The starting design is a nanobody that sits against helices and a neighbouring strand of its target, a stress-response A/B barrel domain-containing protein from the Bacteroidota/Chlorobiota group.

Target sequence: MLKHIVMFKLKEDYQGKDKSSLAKEIKEALEKLPSLIPQIKHYEVGINQLDDPRAYDIVLVSAFENKDELEIYRNHSAHKKTLEFILERALDAKVVDYFI

Starting nanobody: EVQLQASGGGLVQAGGSLRLSCAASGRTSGIFATAWFRQAPGKEREFVTAIIRIGGDTSYTDSVKGRFTISRDNAKNTVYLEMNSLKPEDTAVYYCATSTVEIGSGPDRESEYDYWGQGTQVTVSS

Structure prediction before any mutation:
Amino acid sequence: MLKHIVMFKLKEDYQGKDKSSLAKEIKEALEKLPSLIPQIKHYEVGINQLDDPRAYDIVLVSAFENKDELEIYRNHSAHKKTLEFILERALDAKVVDYFI
Amino acid sequence: EVQLQASGGGLVQAGGSLRLSCAASGRTSGIFATAWFRQAPGKEREFVTAIIRIGGDTSYTDSVKGRFTISRDNAKNTVYLEMNSLKPEDTAVYYCATSTVEIGSGPDRESEYDYWGQGTQVTVSS
Repeated sequence: MLKHIVMFKLKEDYQGKDKSSLAKEIKEALEKLPSLIPQIKHYEVGINQLDDPRAYDIVLVSAFENKDELEIYRNHSAHKKTLEFILERALDAKVVDYFI
Repeated sequence: EVQLQASGGGLVQAGGSLRLSCAASGRTSGIFATAWFRQAPGKEREFVTAIIRIGGDTSYTDSVKGRFTISRDNAKNTVYLEMNSLKPEDTAVYYCATSTVEIGSGPDRESEYDYWGQGTQVTVSS
């Protein structure tokens, strides 16, 4: 199993929506992907709840069978649309990928 | 679709400087990363540098660290490569390339990049 964990830092506002609203929109968009992309073995989206100057705003915790299945996910049209949506609203992203 | 136009190449003496530009057009909102690769005559194409669009994280091949700087102007959808202290070994065609998915195997792998510009020639005379 390959764990794919991504944290995003979001803009303070975008098109009149505040950061809390942006996080909810991104969570909803991401949560549609498991029904569309069979390679996803685990998929959890969390919104940061604690006040810390080091904190990012939203996390994806996901799992795939292997690197090839992650690559299929990355290139899936639904994922590409969701990534574009996130990139319009995000300031930064960090990733950790590891095998279990 | 993304179209890339690389420009700014030319002839320069060793120790000189050039600035390359990679202008993106089309569906640029999906761009995740932009990289420069180069190909010298008779050699395989090699990675030079990359920049991640959000956050601005950069990567450089060792031979250009401290001499080359990649940057991005988000308003113009343009990535720049400032090349200083140029050496004859830097002579190559320089290609820019973009990824529309997140980088998976490393920014130095050509397979990470979906769209490629036609390249611009850099010639460094001794």

Residues are numbered sequentially along each chain, without an antibody numbering scheme. The nanobody's CDR1 loop meets the target's Glu84 and Leu87. CDR2 covers the target from Leu87 to Lys94, with the backbone of binder Gly55 hydrogen-bonded to that of target Leu91. CDR3 reaches the target's Lys67, Arg74 and Lys80. All structures and binding changes described here come from computation, with no measurement to confirm them.

What follows from changing the binder's isoleucine 31 to tyrosine? Predicted binding is much weaker. Ile31, in CDR1, only grazes the target's Leu87, yet with tyrosine the nanobody cannot be placed reliably. So slight a contact does not explain this, though the larger ring may disturb the loop.

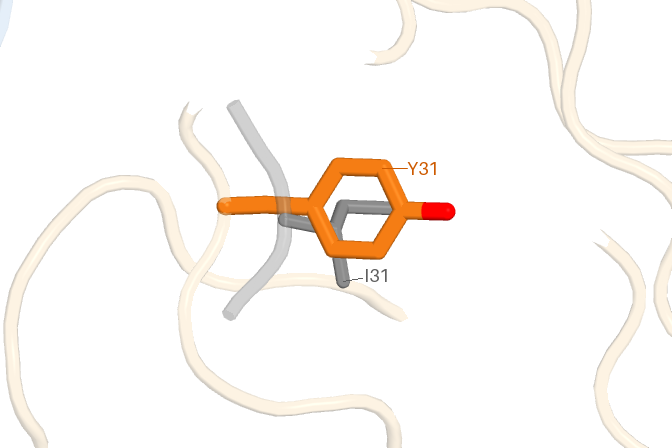
Isoleucine 31 to tyrosine, with no target residue near enough to draw; close-ups show the old side chain in gray, the new in orange and target residues in blue. Here and below, any dashes link polar atoms that lie close in one sampled model; a bond that most other predictions lack is treated as absent in the text.

How does a design fare with arginine 27 to tyrosine in CDR1 and valine 101 to isoleucine in CDR3? Predicted affinity is lower. Tyr27 replaces a salt bridge to the target's Glu84 with a hydrogen bond and close contact, while Ile101 adds target Asn75 to valine's contacts with Arg74 and Lys80. Binder Glu102 gains a hydrogen bond to target His4 but stops resting against Arg74, binder Ser105 loses its bond to Lys67, and binder Glu112 nears the similarly charged Glu71. Neither mutation can be blamed alone.

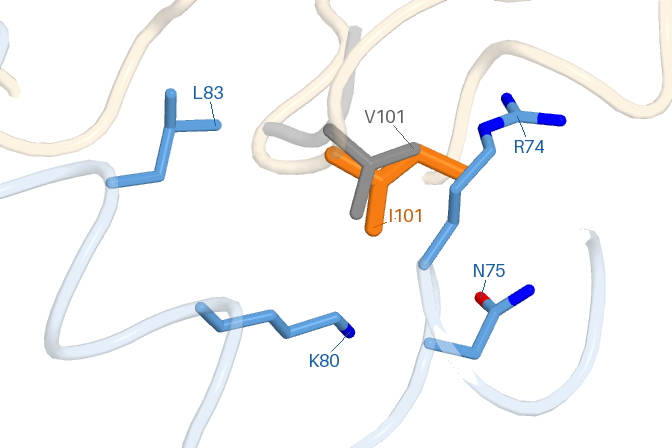
Valine 101 to isoleucine, with target Arg74, Asn75, Lys80 and Leu83.

What about isoleucine 54 to glutamine, in CDR2? This is predicted to be very harmful. Ile54 nestles against the target's Leu87, Ala90, Asp92 and Ala93, and the glutamine design finds no dependable position. A polar amide probably suits this largely nonpolar patch poorly.

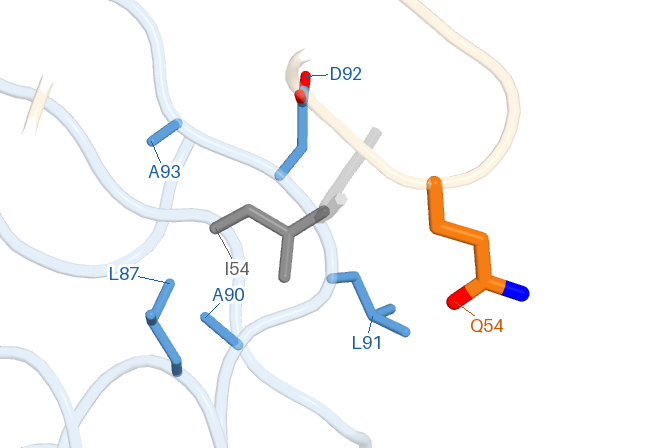
Isoleucine 54 to glutamine, overlaid on the earlier design's pose, with target Leu87, Ala90, Leu91, Asp92 and Ala93.

Where does serine 29 to histidine, in CDR1, lead? Predicted binding is weaker. Ser29 touches and hydrogen-bonds to the target's Glu84. Histidine still touches Glu84 but reaches on to Glu88 and bonds there instead, so the short serine's original bond may be the more useful.

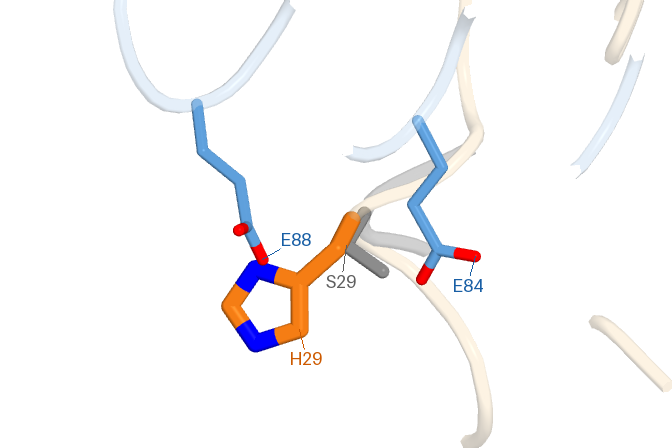
Serine 29 to histidine, with target Glu84 and Glu88.

What is the effect of serine 105 to glycine, in CDR3? The mutation is predicted to be harmful. The hydrogen bond to the target's Lys67 disappears with the hydroxyl, glycine makes no lasting contact, and binder Val101 leaves target Arg74. Glycine may also make the loop too flexible.

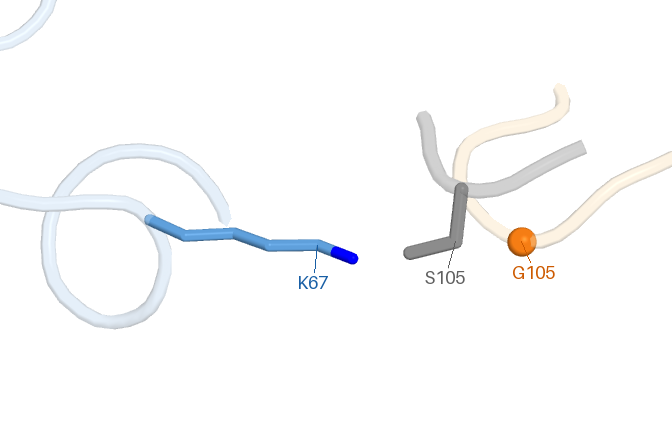
Serine 105 to glycine, with target Lys67.

How does aspartate 57 to tryptophan, in CDR2, turn out? Predicted affinity drops. Asp57 forms a salt bridge with the target's Lys94 while lying near the negative Asp92; tryptophan engages neither. In CDR3, Val101 and Glu102 also stop leaning on target Arg74, and Ser105 loses Lys67. The salt bridge seems worth the nearby repulsion.

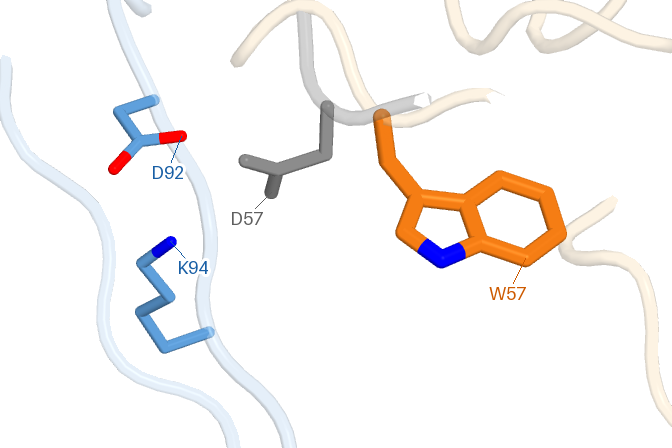
Aspartate 57 to tryptophan, with target Asp92 and Lys94.

What happens when serine 29 to phenylalanine is paired with arginine 53 to serine? Predicted binding is far weaker, and the nanobody's placement becomes uncertain. Phenylalanine cannot make serine's hydrogen bond to the target's Glu84, while Arg53, in CDR2, only brushes Leu87 and Glu88 to begin with. Bulk at 29 would fit the histidine result, but either mutation could be responsible.

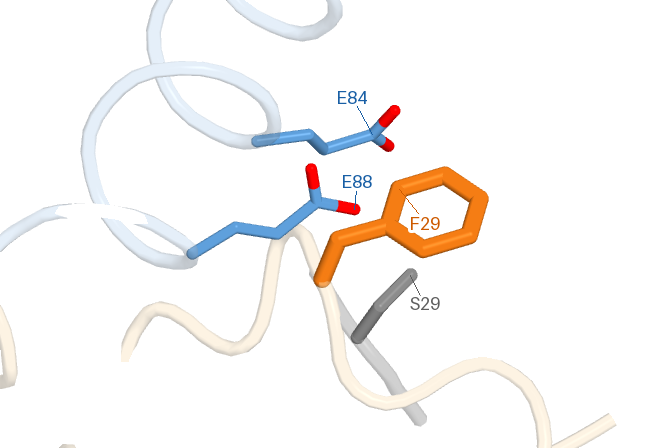
Serine 29 to phenylalanine, with target Glu84 and Glu88.

And isoleucine 31 to phenylalanine together with isoleucine 54 to lysine? Predicted affinity is much lower, with no trustworthy arrangement of the complex. The design puts a ring where Ile31 skims the target's Leu87, and a charge on the mostly nonpolar patch under Ile54. Both echo earlier losses, though their shares cannot be separated.

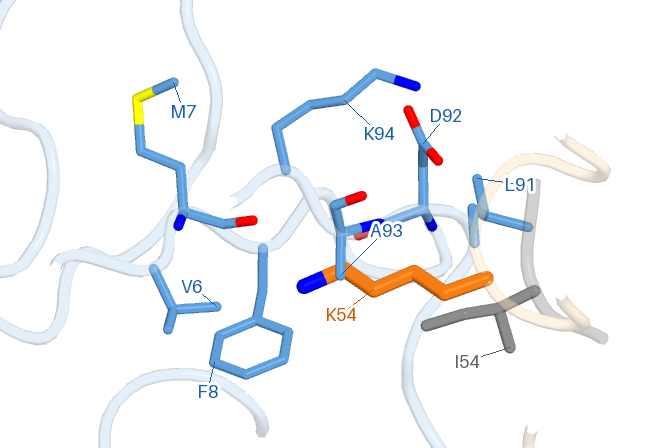
Isoleucine 54 to lysine, overlaid on the earlier design's pose, with target Val6, Met7, Phe8, Leu91, Asp92, Ala93 and Lys94.

What comes of phenylalanine 32 to tyrosine, in CDR1? Predicted binding weakens. Both rings lie against the target's Leu87, and the one contact lost is between binder Glu102 and target Arg74. The contacts leave the cause unclear, though a hydroxyl may be unwelcome beside leucine.

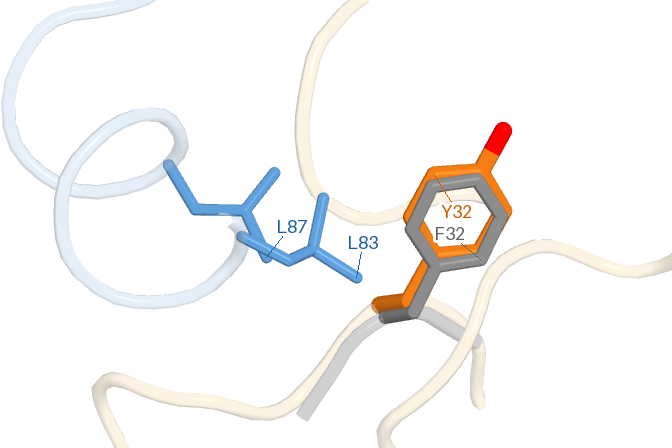
Phenylalanine 32 to tyrosine, with target Leu83 and Leu87.

How does the nanobody respond to glycine 30 to glutamate, also in CDR1? The mutation is predicted to be severely harmful. Gly30 lies at the fringe of the target's Glu84 and Leu87, and with glutamate no convincing complex emerges. Repulsion from Glu84, or the loss of a backbone shape that glycine permits, could account for it.

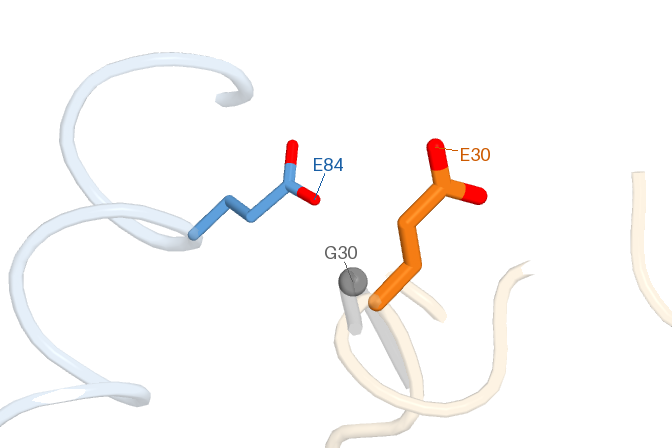
Glycine 30 to glutamate, with target Glu84.

What does glutamate 112 to lysine do in CDR3? Predicted binding is much stronger, and this becomes the working design in place of the starting one. The charge reversal trades a salt bridge with the target's Arg74 for one with Glu71. Binder Glu102 now pairs with Arg74, and Val101 gains contact with target Asn75, although Ser105 loses its bond to Lys67. The loop's charges plausibly complement the helix better this way.

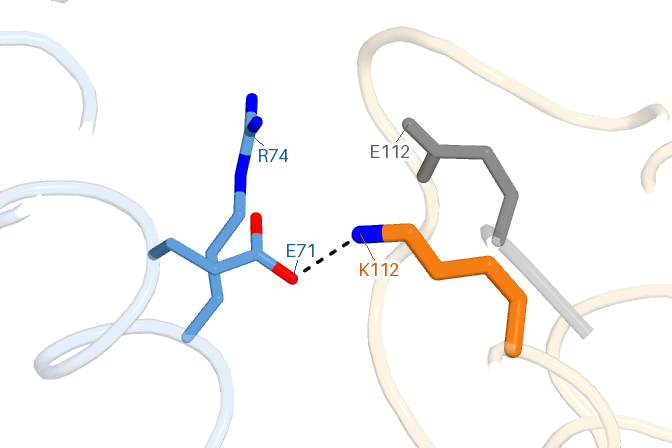
Glutamate 112 to lysine, with target Glu71 and Arg74.

With Lys112 in place, what about glutamate 102 to aspartate? It is predicted to be helpful, and joins the working design. The shorter acid keeps both the close contact and the salt bridge with the target's Arg74. Binder Thr100 gains a hydrogen bond to target Lys80 and binder Arg109 a salt bridge to Glu71, while Ser29 and Val101 lose touch with target Glu88 and Asn75, respectively. The benefit may come from CDR3 settling differently.

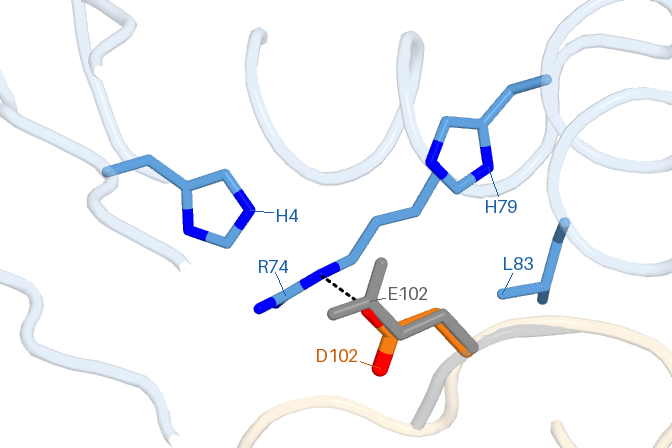
Glutamate 102 to aspartate, with target His4, Arg74, His79 and Leu83.

What results from valine 101 to threonine? Predicted affinity is about the same, so valine stays. Both side chains rest against the target's Lys80, and their similar branched shape may matter more here than polarity.

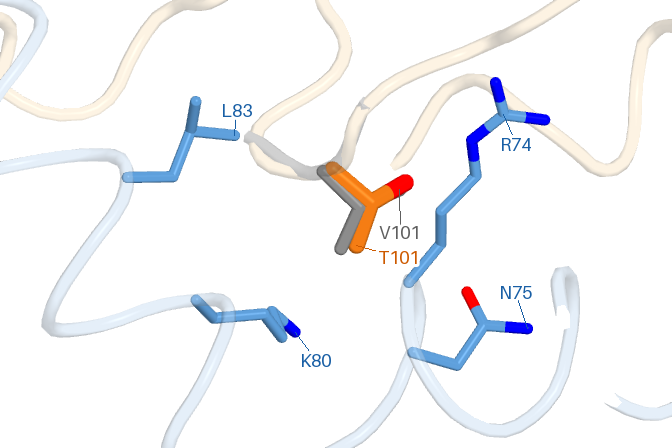
Valine 101 to threonine, with target Arg74, Asn75, Lys80 and Leu83.

What if isoleucine 54 to leucine accompanies valine 101 to threonine? The pair is predicted to be harmless but no real help, and is not kept. Leu54 holds the target's Leu87, Ala90 and Asp92 and extends to Leu91 and Ala93, while Thr101 stays on Lys80. Binder Ser29 and Arg53 settle against target Glu88 and Leu87, respectively, but Arg109 loses its bridge to Glu71. Broader contact does not guarantee a gain.

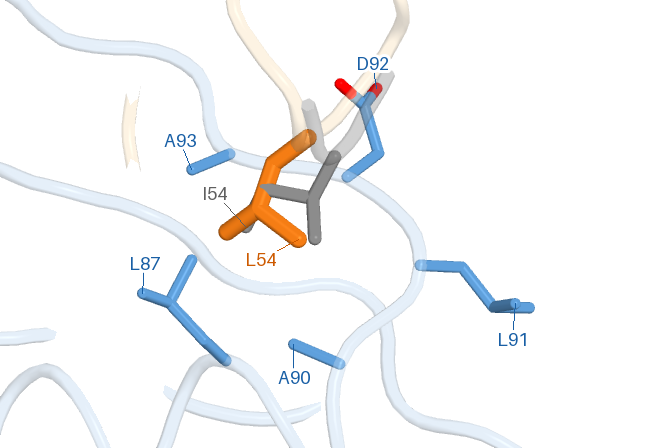
Isoleucine 54 to leucine, with target Leu87, Ala90, Leu91, Asp92 and Ala93.

How does isoleucine 54 to leucine fare alongside serine 105 to aspartate? Predicted affinity is higher, and both enter the working design. Leu54 spreads over the same wider patch. Ser105 has by now only a faint contact with the target's Lys67 and Arg74, whereas Asp105 forms a salt bridge with Lys67, despite lying near the negative Glu71. Binder Ser29 again meets Glu88, Arg53 swaps a hydrogen bond to Leu87's backbone for nonpolar contact, and Arg109 nears the positive Lys67. The new bridge is a plausible contributor, but neither mutation is tested alone.

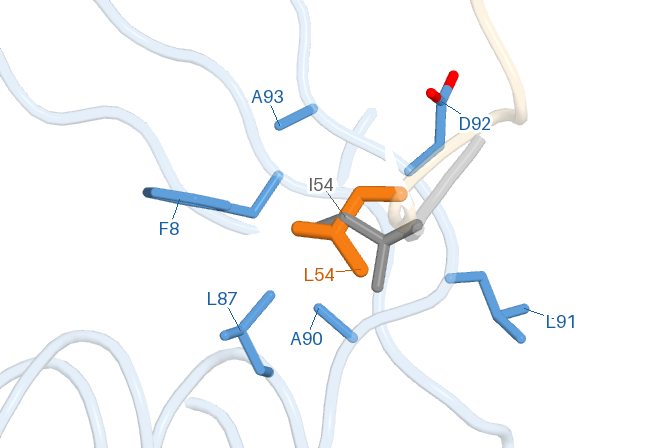
Isoleucine 54 to leucine, with target Phe8, Leu87, Ala90, Leu91, Asp92 and Ala93.

What is the outcome of arginine 27 to histidine? Predicted binding is essentially unchanged, and arginine remains. Histidine lies against the target's Glu84 and hydrogen-bonds to it, which apparently makes up for the lost salt bridge.

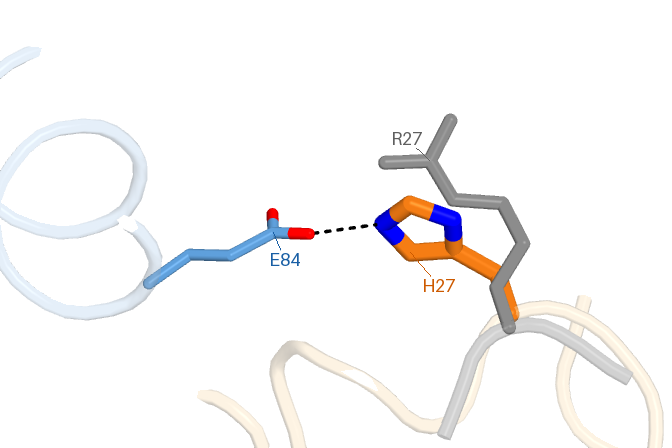
Arginine 27 to histidine, with target Glu84.

The best design overall carries isoleucine 54 to leucine, glutamate 102 to aspartate, serine 105 to aspartate and glutamate 112 to lysine. Its interface is modelled with confidence, and its predicted binding is much stronger than the starting design's.

Final nanobody: EVQLQASGGGLVQAGGSLRLSCAASGRTSGIFATAWFRQAPGKEREFVTAIIRLGGDTSYTDSVKGRFTISRDNAKNTVYLEMNSLKPEDTAVYYCATSTVDIGDGPDRESKYDYWGQGTQVTVSS

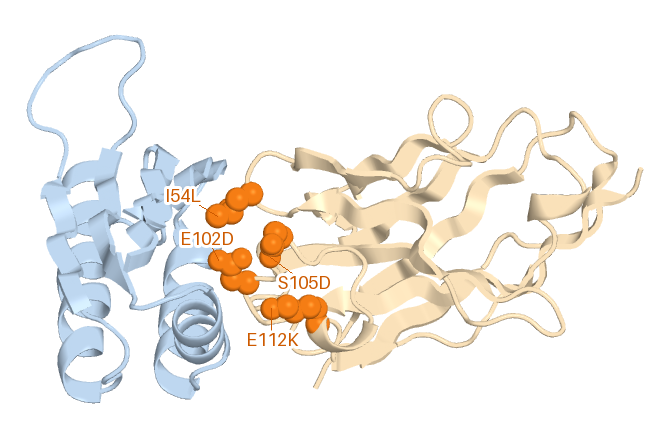
The whole final complex, with the target in pale blue, the binder in pale orange and side chains that differ from the start as orange spheres.

Against this target, the predictions favor a CDR3 whose charges complement the helix: above all lysine at binder position 112 for the target's Glu71, then aspartate at 102 for Arg74 and probably aspartate at 105 for Lys67. Valine or threonine serves at 101, beside Lys80. Across the target's Leu87 to Ala93 they favor nonpolar side chains, phenylalanine at binder 32 and leucine or isoleucine at 54, with the backbone bond from Gly55 and the salt bridge from Asp57 to target Lys94 preserved. The target's Glu84 is served by a small serine at 29 and arginine or histidine at 27. The predictions argue against rings at 29, 31 and 57, a hydroxyl on the ring at 32, a polar side chain at 54, glutamate at 30 and glycine at 105.